Side-chain recognition between a minibinder and a phage terminase small subunit

The target is the small subunit of a phage terminase from Bacillota: MEETQKKQEKTKEQKIASEKRRLNGIFKELDENVKKTVKSLIEEAAFMAVSLTELQEKINEKGYTEEYQNGANQKGVKKASEVEIYNTMIKNYMAVIKQLTDLLPKENKTKGESRDGFEEFINGRED

The starting design is a minibinder of 70 residues: SSSSSSARARLELFRRAFDAAVEALDSGGSLLSGDDPNFRELARSIVEEASDTDDKTLREFASVLRRFLS

Predicted complex (target, then binder):
Amino acid sequence: MEETQKKQEKTKEQKIASEKRRLNGIFKELDENVKKTVKSLIEEAAFMAVSLTELQEKINEKGYTEEYQNGANQKGVKKASEVEIYNTMIKNYMAVIKQLTDLLPKENKTKGESRDGFEEFINGRED
Amino acid sequence: SSSSSSARARLELFRRAFDAAVEALDSGGSLLSGDDPNFRELARSIVEEASDTDDKTLREFASVLRRFLS
């Protein structure tokens, strides 16, 4: 019989390190050249993923929260800096995720003989 | 059964980004314009890859993404 230990709080740095490890695992089966190429992107993605979660929590907590409103020209949060940072960071996060995804190899690439919609459209006229 | 490991990796990256984008749109009066261009391009890439694969799970997810893209 084992006693379950109480868990401790994770710091932001610990959460970032955990996310970096998860992202590195996605690329672990690839060549070292690819892993070197994605290393800084993974670091940026991990930082942003954790930071976005923390920003959302802060917005929700101040959402005790007086002035959190929907729509244009939010007065309450006064367009709090956290909201503006969040909106910018989520766009950058998406861009980094896209770059990472583009660096994953594709099994059947359109790069050679894939069926493009254009060619299939032309050939499919014979209905 | 399938062997679309790179497509699975794309899905793993995409799903987390998708969840984050949806939460941002819901919670904060975000100015994200509904569909992020990078998000849409990534989803389109997955849909294209799924049309040529045997992975039925990936094809079903691509079907959902296709509705989201429209």

The site under study is mostly helical. It offers nonpolar side chains such as Ile26, Leu52, Ile90, Met94 and Ile97, the rings of Tyr64, Tyr86 and Tyr93, and polar or charged groups such as Glu19, Arg22, Gln56, Asn87 and Lys98. Every structure and binding outcome here is a prediction, with no experimental measurement behind it. Each step makes one or two swaps in the running best, initially the starting design.

The first step changes leucine 13 to arginine in the binder's first helix and leucine 31 to methionine in the following loop. Here is what the pair does: it lowers predicted affinity. Neither design can be placed reliably on the target, so contacts cannot explain the loss.

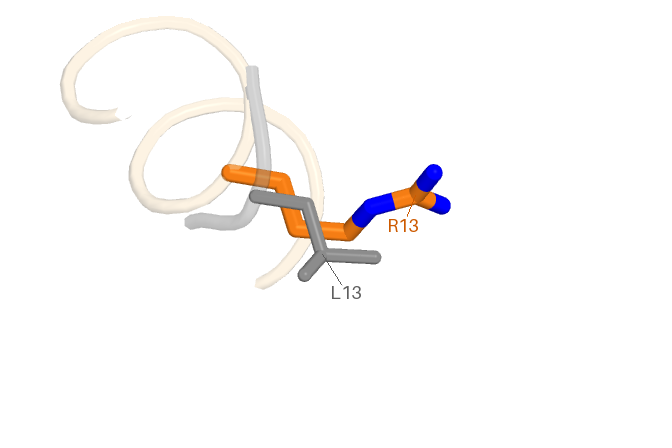
Leucine 13 to arginine, with the old binder laid onto the new pose, the old side chain gray and the new orange; target residues, blue in close-ups, are too distant to be drawn here. Only one of the repeated predictions is pictured each time, with dashes for its possible hydrogen bonds; the discussion ignores those that don't recur across predictions.

Were the binder to take on phenylalanine 39 to leucine, in its second helix, the predicted result would be a loss of binding. The swap keeps the position nonpolar but removes an aromatic ring. With the placement uncertain, that ring could be serving either the fold or the interface.

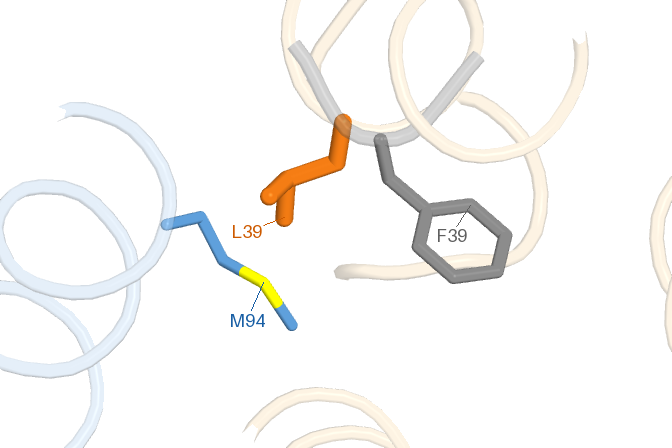
Phenylalanine 39 to leucine, with target Met94.

The variant combining phenylalanine 18 to asparagine with leucine 31 to tyrosine has an estimated affinity below that of the running best. No dependable binding mode emerges. Asparagine is polar and a poor helix former, so it may unsettle the first helix, but its effect cannot be separated from the loop swap.

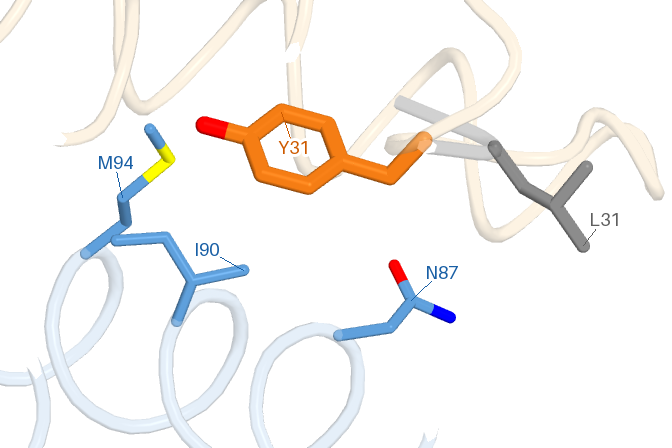
Leucine 31 to tyrosine, with target Asn87, Ile90 and Met94.

The computed outcome of alanine 21 to serine, in the first helix, with aspartate 36 to tyrosine, in the loop, is a loss of binding. The helix gains a hydroxyl and the loop trades a charge for a ring, but the complex is too uncertain to show which matters.

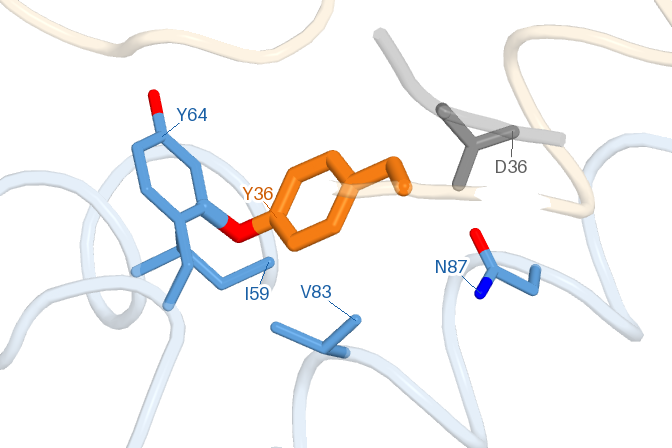
Aspartate 36 to tyrosine, with the old binder overlaid on the new pose and target Ile59, Tyr64, Val83 and Asn87.

With arginine 10 to tryptophan and leucine 13 to phenylalanine installed, the design is predicted to be an inferior binder. Aromatic rings offer ample surface for burial, yet adding these to the first helix yields no well-defined interface.

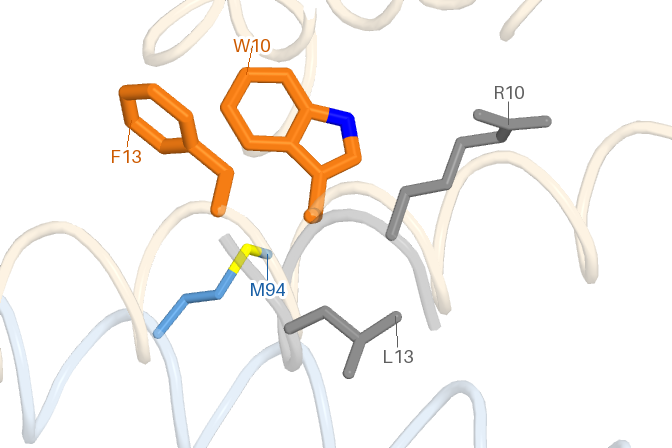
Arginine 10 to tryptophan and leucine 13 to phenylalanine, with the old binder overlaid on the new pose and target Met94.

There is reason to expect that arginine 16 to threonine, together with asparagine 38 to serine, makes binding weaker. A side chain shrinks in each helix and a positive charge disappears, while the binder's position remains unresolved.

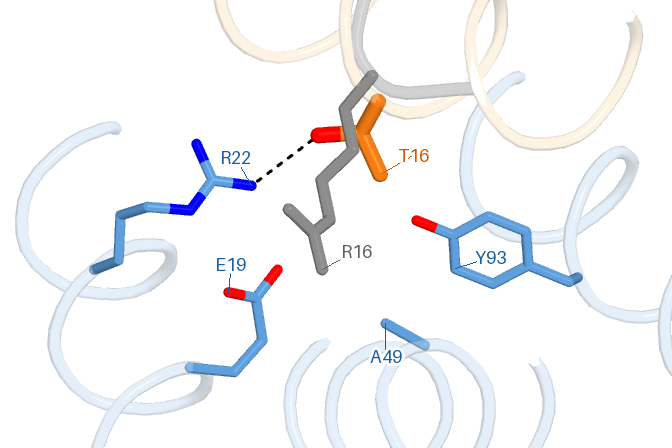
Arginine 16 to threonine, with target Glu19, Arg22, Ala49 and Tyr93.

Changing arginine 10 to valine and glutamate 49 to asparagine lowers the binder's predicted affinity. Both replacements suit a helix less well than the originals, a possible cause, though there are no trustworthy contacts to consult. The starting design remains the running best.

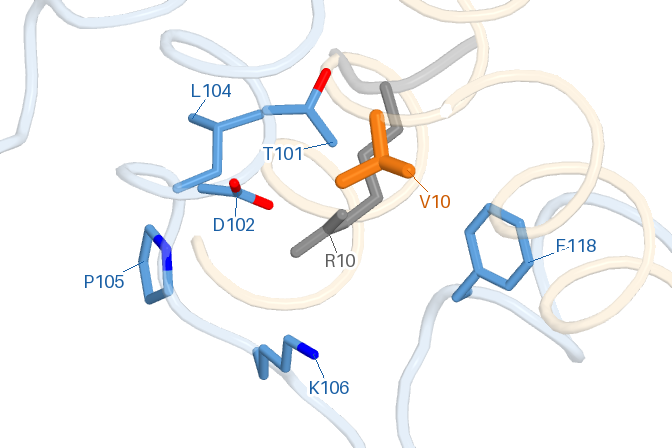
Arginine 10 to valine, with target residues including Thr101, Leu104 and Lys106.

Were the binder to take on glutamate 12 to alanine, the result would be a large improvement in predicted binding. The binder now has a defined place on the target. Its Ala12, in the first helix, rests against target Ile26 and hydrogen bonds through its backbone to target Arg22. A small, helix-favoring side chain plausibly allows a close approach to Ile26, where glutamate would bring bulk and a charge that is costly to bury. This variant becomes the running best.

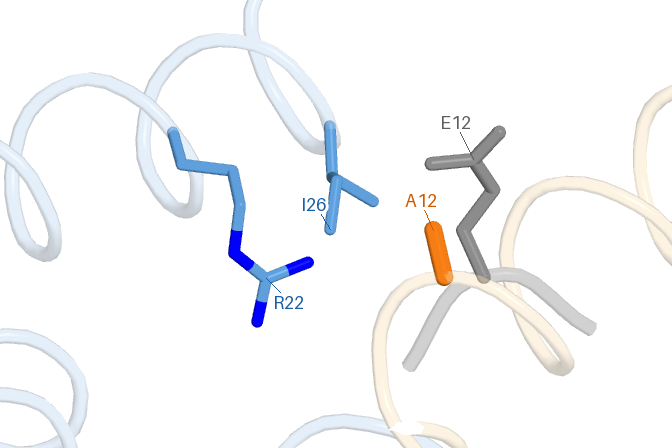
Glutamate 12 to alanine, with target Arg22 and Ile26.

The variant with alanine 17 to proline and alanine 20 to isoleucine, both in the first helix, has an estimated affinity far above that of the running best. Binder Ala17 lies against target Tyr93 and Met94; proline keeps both and adds Ile97. Binder Ala20 offers only a backbone hydrogen bond to target Tyr86, whereas isoleucine fits against target Ala49, Leu52 and Tyr93, its backbone bonding to Gln56.

The binder also shifts. Its Arg16 gives up packing against target Glu19 and bonds to the backbone of target Ala49, its Ser30 and Leu31 reach target Tyr64 and Ile59 respectively, and its Asn38 leaves target Ala95. Fuller burial of nonpolar surface probably outweighs proline's usual cost within a helix, though neither swap can be credited alone. Both are carried forward.

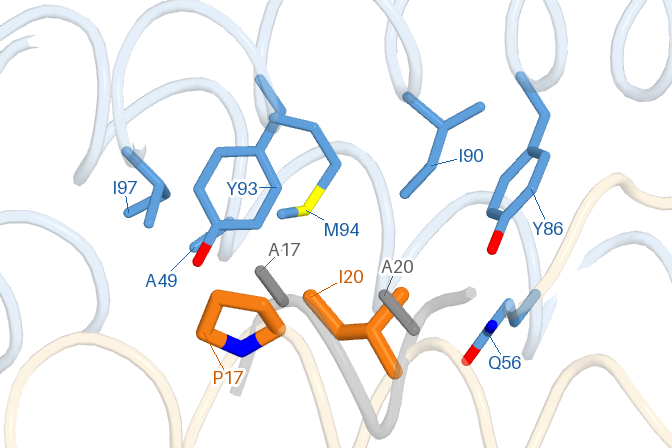
Alanine 17 to proline and alanine 20 to isoleucine, with target residues including Ala49, Gln56, Tyr93, Met94 and Ile97.

The modelled outcome of arginine 10 to leucine is a loss of binding. Leucine retains arginine's contact with target Thr101 and adds Leu104, while binder Ile20 reaches target Tyr86, so the contacts do not explain the decline. Tryptophan and valine here also belonged to poorer variants, albeit with partner swaps. Arginine's charge or its tolerance of water may be useful, and it stays.

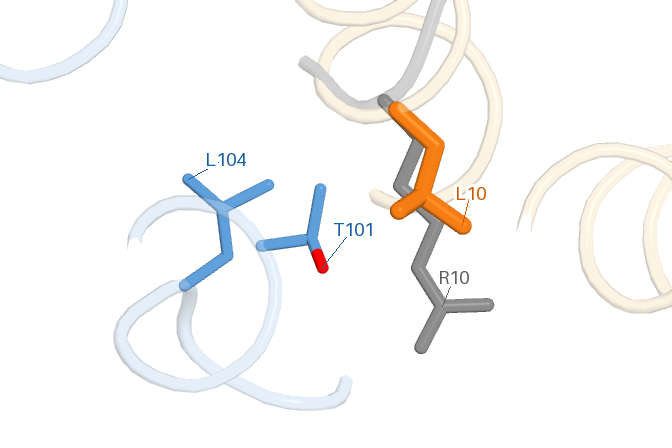
Arginine 10 to leucine, with target Thr101 and Leu104.

With serine 6 to arginine and leucine 31 to proline installed, the design is expected to be a roughly equivalent binder. Near the start of the first helix, Ser6 meets target Glu107; arginine instead lies along target Lys106 and bonds to the backbone of Pro105. In the loop, proline forfeits leucine's contacts with target Ile59, Tyr64, Val83 and Tyr86. Binder Ser27 and Ser30 leave target Tyr64, but Ser27 bonds to target Asn60 and binder Ser33 finds target Ile90. Gains may offset losses, and the pair is set aside.

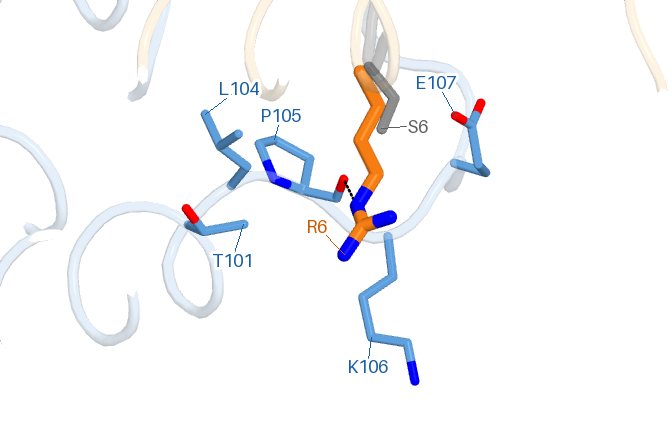
Serine 6 to arginine, with target residues including Pro105, Lys106 and Glu107.

There is reason to expect that serine 5 to proline makes binding neither stronger nor weaker. The serine only grazes target Ile122, and proline makes no lasting contact. This position near the binder's tip seems to contribute little, and the running best is unchanged.

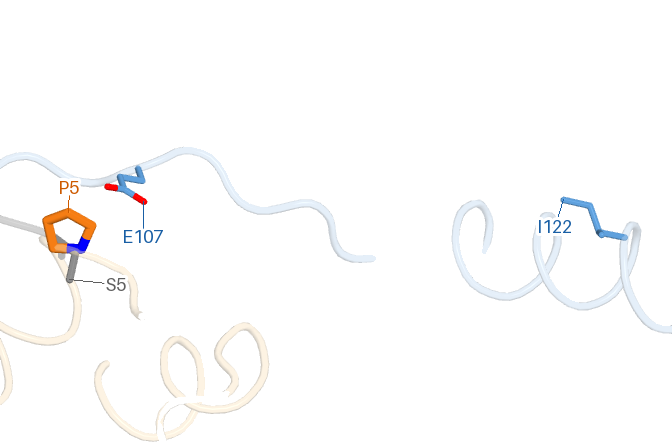
Serine 5 to proline, with target Glu107 and Ile122.

Here is what serine 6 to arginine does alongside serine 33 to methionine: it leaves predicted affinity about the same. Arginine again exchanges target Glu107 for Pro105 and Lys106. Binder Ser33, in the loop, has no steady partner, whereas methionine reaches target Ile90, Tyr93 and Met94. The pose moves, however, taking binder Ser27 and Ser30 off target Tyr64 and breaking the backbone bond from Ser30 to target Asn87. The new packing may merely replace what it disturbs, and the variant is not kept.

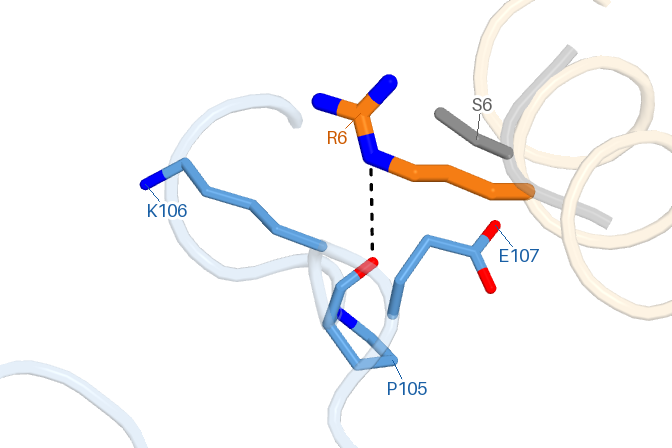
Serine 6 to arginine, with target Pro105, Lys106 and Glu107.

Were the binder to take on alanine 24 to methionine and asparagine 38 to alanine, the predicted result would be a large loss of binding. In the first helix, Ala24 just brushes target Gln56 and Tyr86; methionine presses against both and Tyr64. Meanwhile binder Ile20 gains target Tyr86 but loses Ala49 and Tyr93. In the second helix, alanine keeps asparagine's contact with target Met94 but not Lys98. Crowding at position 24, lost reach at position 38, or both could be responsible, and neither swap is retained.

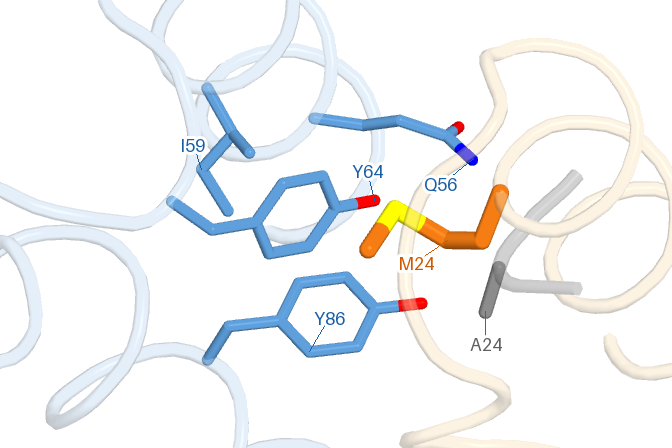
Alanine 24 to methionine, with target Gln56, Ile59, Tyr64 and Tyr86.

The variant pairing serine 6 to arginine with leucine 32 to glutamate has an estimated affinity higher than that of the running best. Binder Arg6 meets target Lys106 in place of Glu107. In the loop, Glu32 preserves leucine's backbone hydrogen bond to target Asn87 and its packing against Asn87 and Ile90, but loses Lys91. These contacts offer no clear explanation. Since Arg6 also appeared in neutral pairs, glutamate may be the helpful change, perhaps suiting a partly exposed spot near target lysines, but neither swap is tested alone. Both enter the running best.

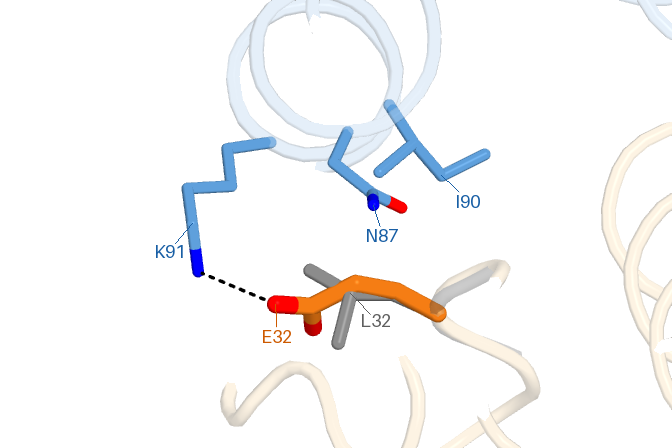
Leucine 32 to glutamate, with target Asn87, Ile90 and Lys91.

The computed outcome of aspartate 19 to glutamate with aspartate 36 to glutamine is a large loss of binding. Binder position 19, in the first helix, has no stable target contact in either form. In the loop, Asp36 sits against target Met94, while glutamine only skims Lys91 and Met94. Although binder Phe14 gains target Ile97, binder Arg16 loses its bond to target Ala49, and binder Glu32 and Asn38 part from target Ile90 and Met94 respectively. Aspartate may help organize the turn into the second helix. Both aspartates stay.

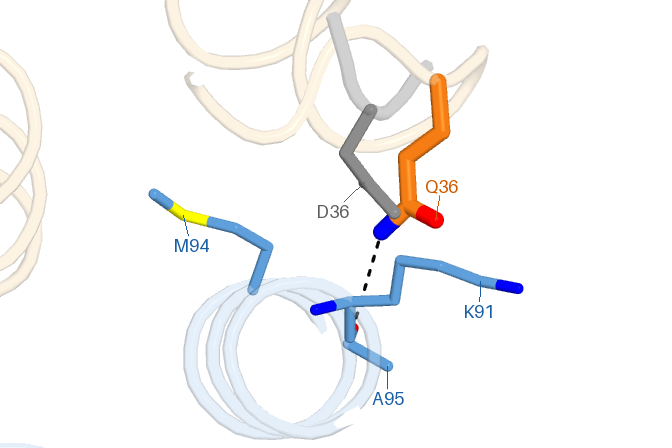
Aspartate 36 to glutamine, with the old binder overlaid on the new pose and target Lys91, Met94 and Ala95.

With serine 5 to proline and aspartate 36 to glutamine installed, the design is predicted to be a far inferior binder. Proline picks up target Glu107, where serine has no steady partner, and glutamine lies against target Lys91 instead of Met94. Binder Glu32 and Asn38 again lose target Ile90 and Met94, and binder Ser30 loses its bond to target Asn87. Because proline 5 alone was neutral in an earlier background, glutamine 36 is the likelier cause. The running best stands.

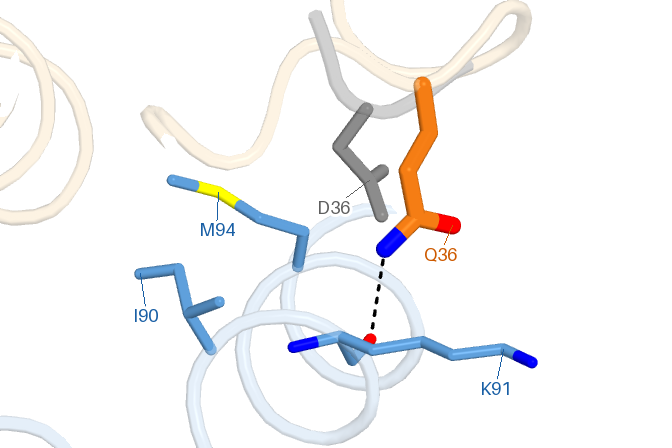
Aspartate 36 to glutamine, with target Ile90, Lys91 and Met94.

There is reason to expect that alanine 24 to methionine, with glycine 29 to tyrosine, makes binding much weaker. Methionine turns alanine's light touch on target Gln56 and Tyr86 into full contact, and tyrosine reaches target Tyr64 and Val83 from a previously unengaged loop position. Binder Ser27 now hydrogen bonds to Tyr64 instead of lying against it, and binder Ser30 loses both target Tyr64 and Asn87. Methionine 24 recurs in a steep decline, suggesting limited room, although the loop may also need glycine's flexibility. Neither swap is kept.

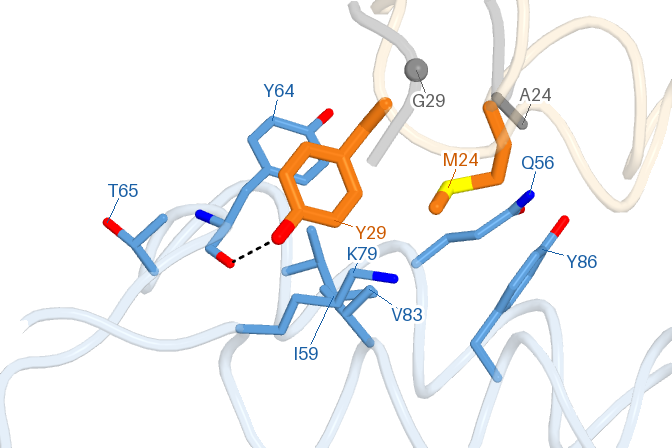
Alanine 24 to methionine and glycine 29 to tyrosine, with target residues including Gln56, Tyr64, Val83 and Tyr86.

The best design overall carries Arg6, Ala12, Pro17, Ile20 and Glu32. It has a confidently modelled interface and is predicted to bind far better than the start. Its sequence is: SSSSSRARARLALFRRPFDIAVEALDSGGSLESGDDPNFRELARSIVEEASDTDDKTLREFASVLRRFLS

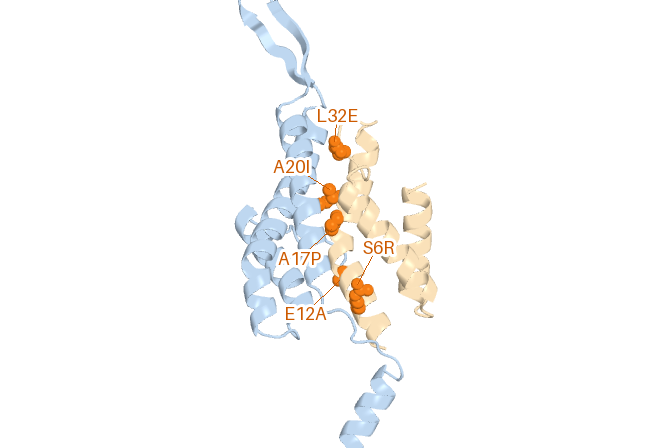
The whole final complex, with the target pale blue, the binder pale orange and the side chains that differ from the start as orange spheres.

For this target, the predictions favor a first helix with a closely fitted nonpolar face. Binder position 12 is best small, as alanine beside target Ile26, while binder Leu13 sits among target Ile26, Phe27, Leu100, Thr101 and Leu104. Binder Pro17 and Ile20, favored as a pair, cover target Leu52, Tyr93, Met94 and Ile97. Polar contacts complement this face: binder Arg16 forms a salt bridge with target Glu19 and hydrogen bonds to target Thr53 and the Ala49 backbone.

In the binder's loop, the favored arrangement has the backbones of Ser30 and Glu32 bonded to target Asn87, Leu31 beside target Tyr64 and Tyr86, and the short, acidic Asp36 against target Met94. From the second helix, Asn38 and Phe39 also meet Met94, Leu42 covers target Ile97, and Glu41 pairs with target Lys98.

The predictions argue against glutamate at binder position 12 and nonpolar replacements for Arg10. On the less direct evidence of paired swaps, they also disfavor glutamine at 36 and added bulk at 24 or 29. Above all, they favor side chains that fit without dislodging their neighbors, since extra contacts at one position often come at the expense of others.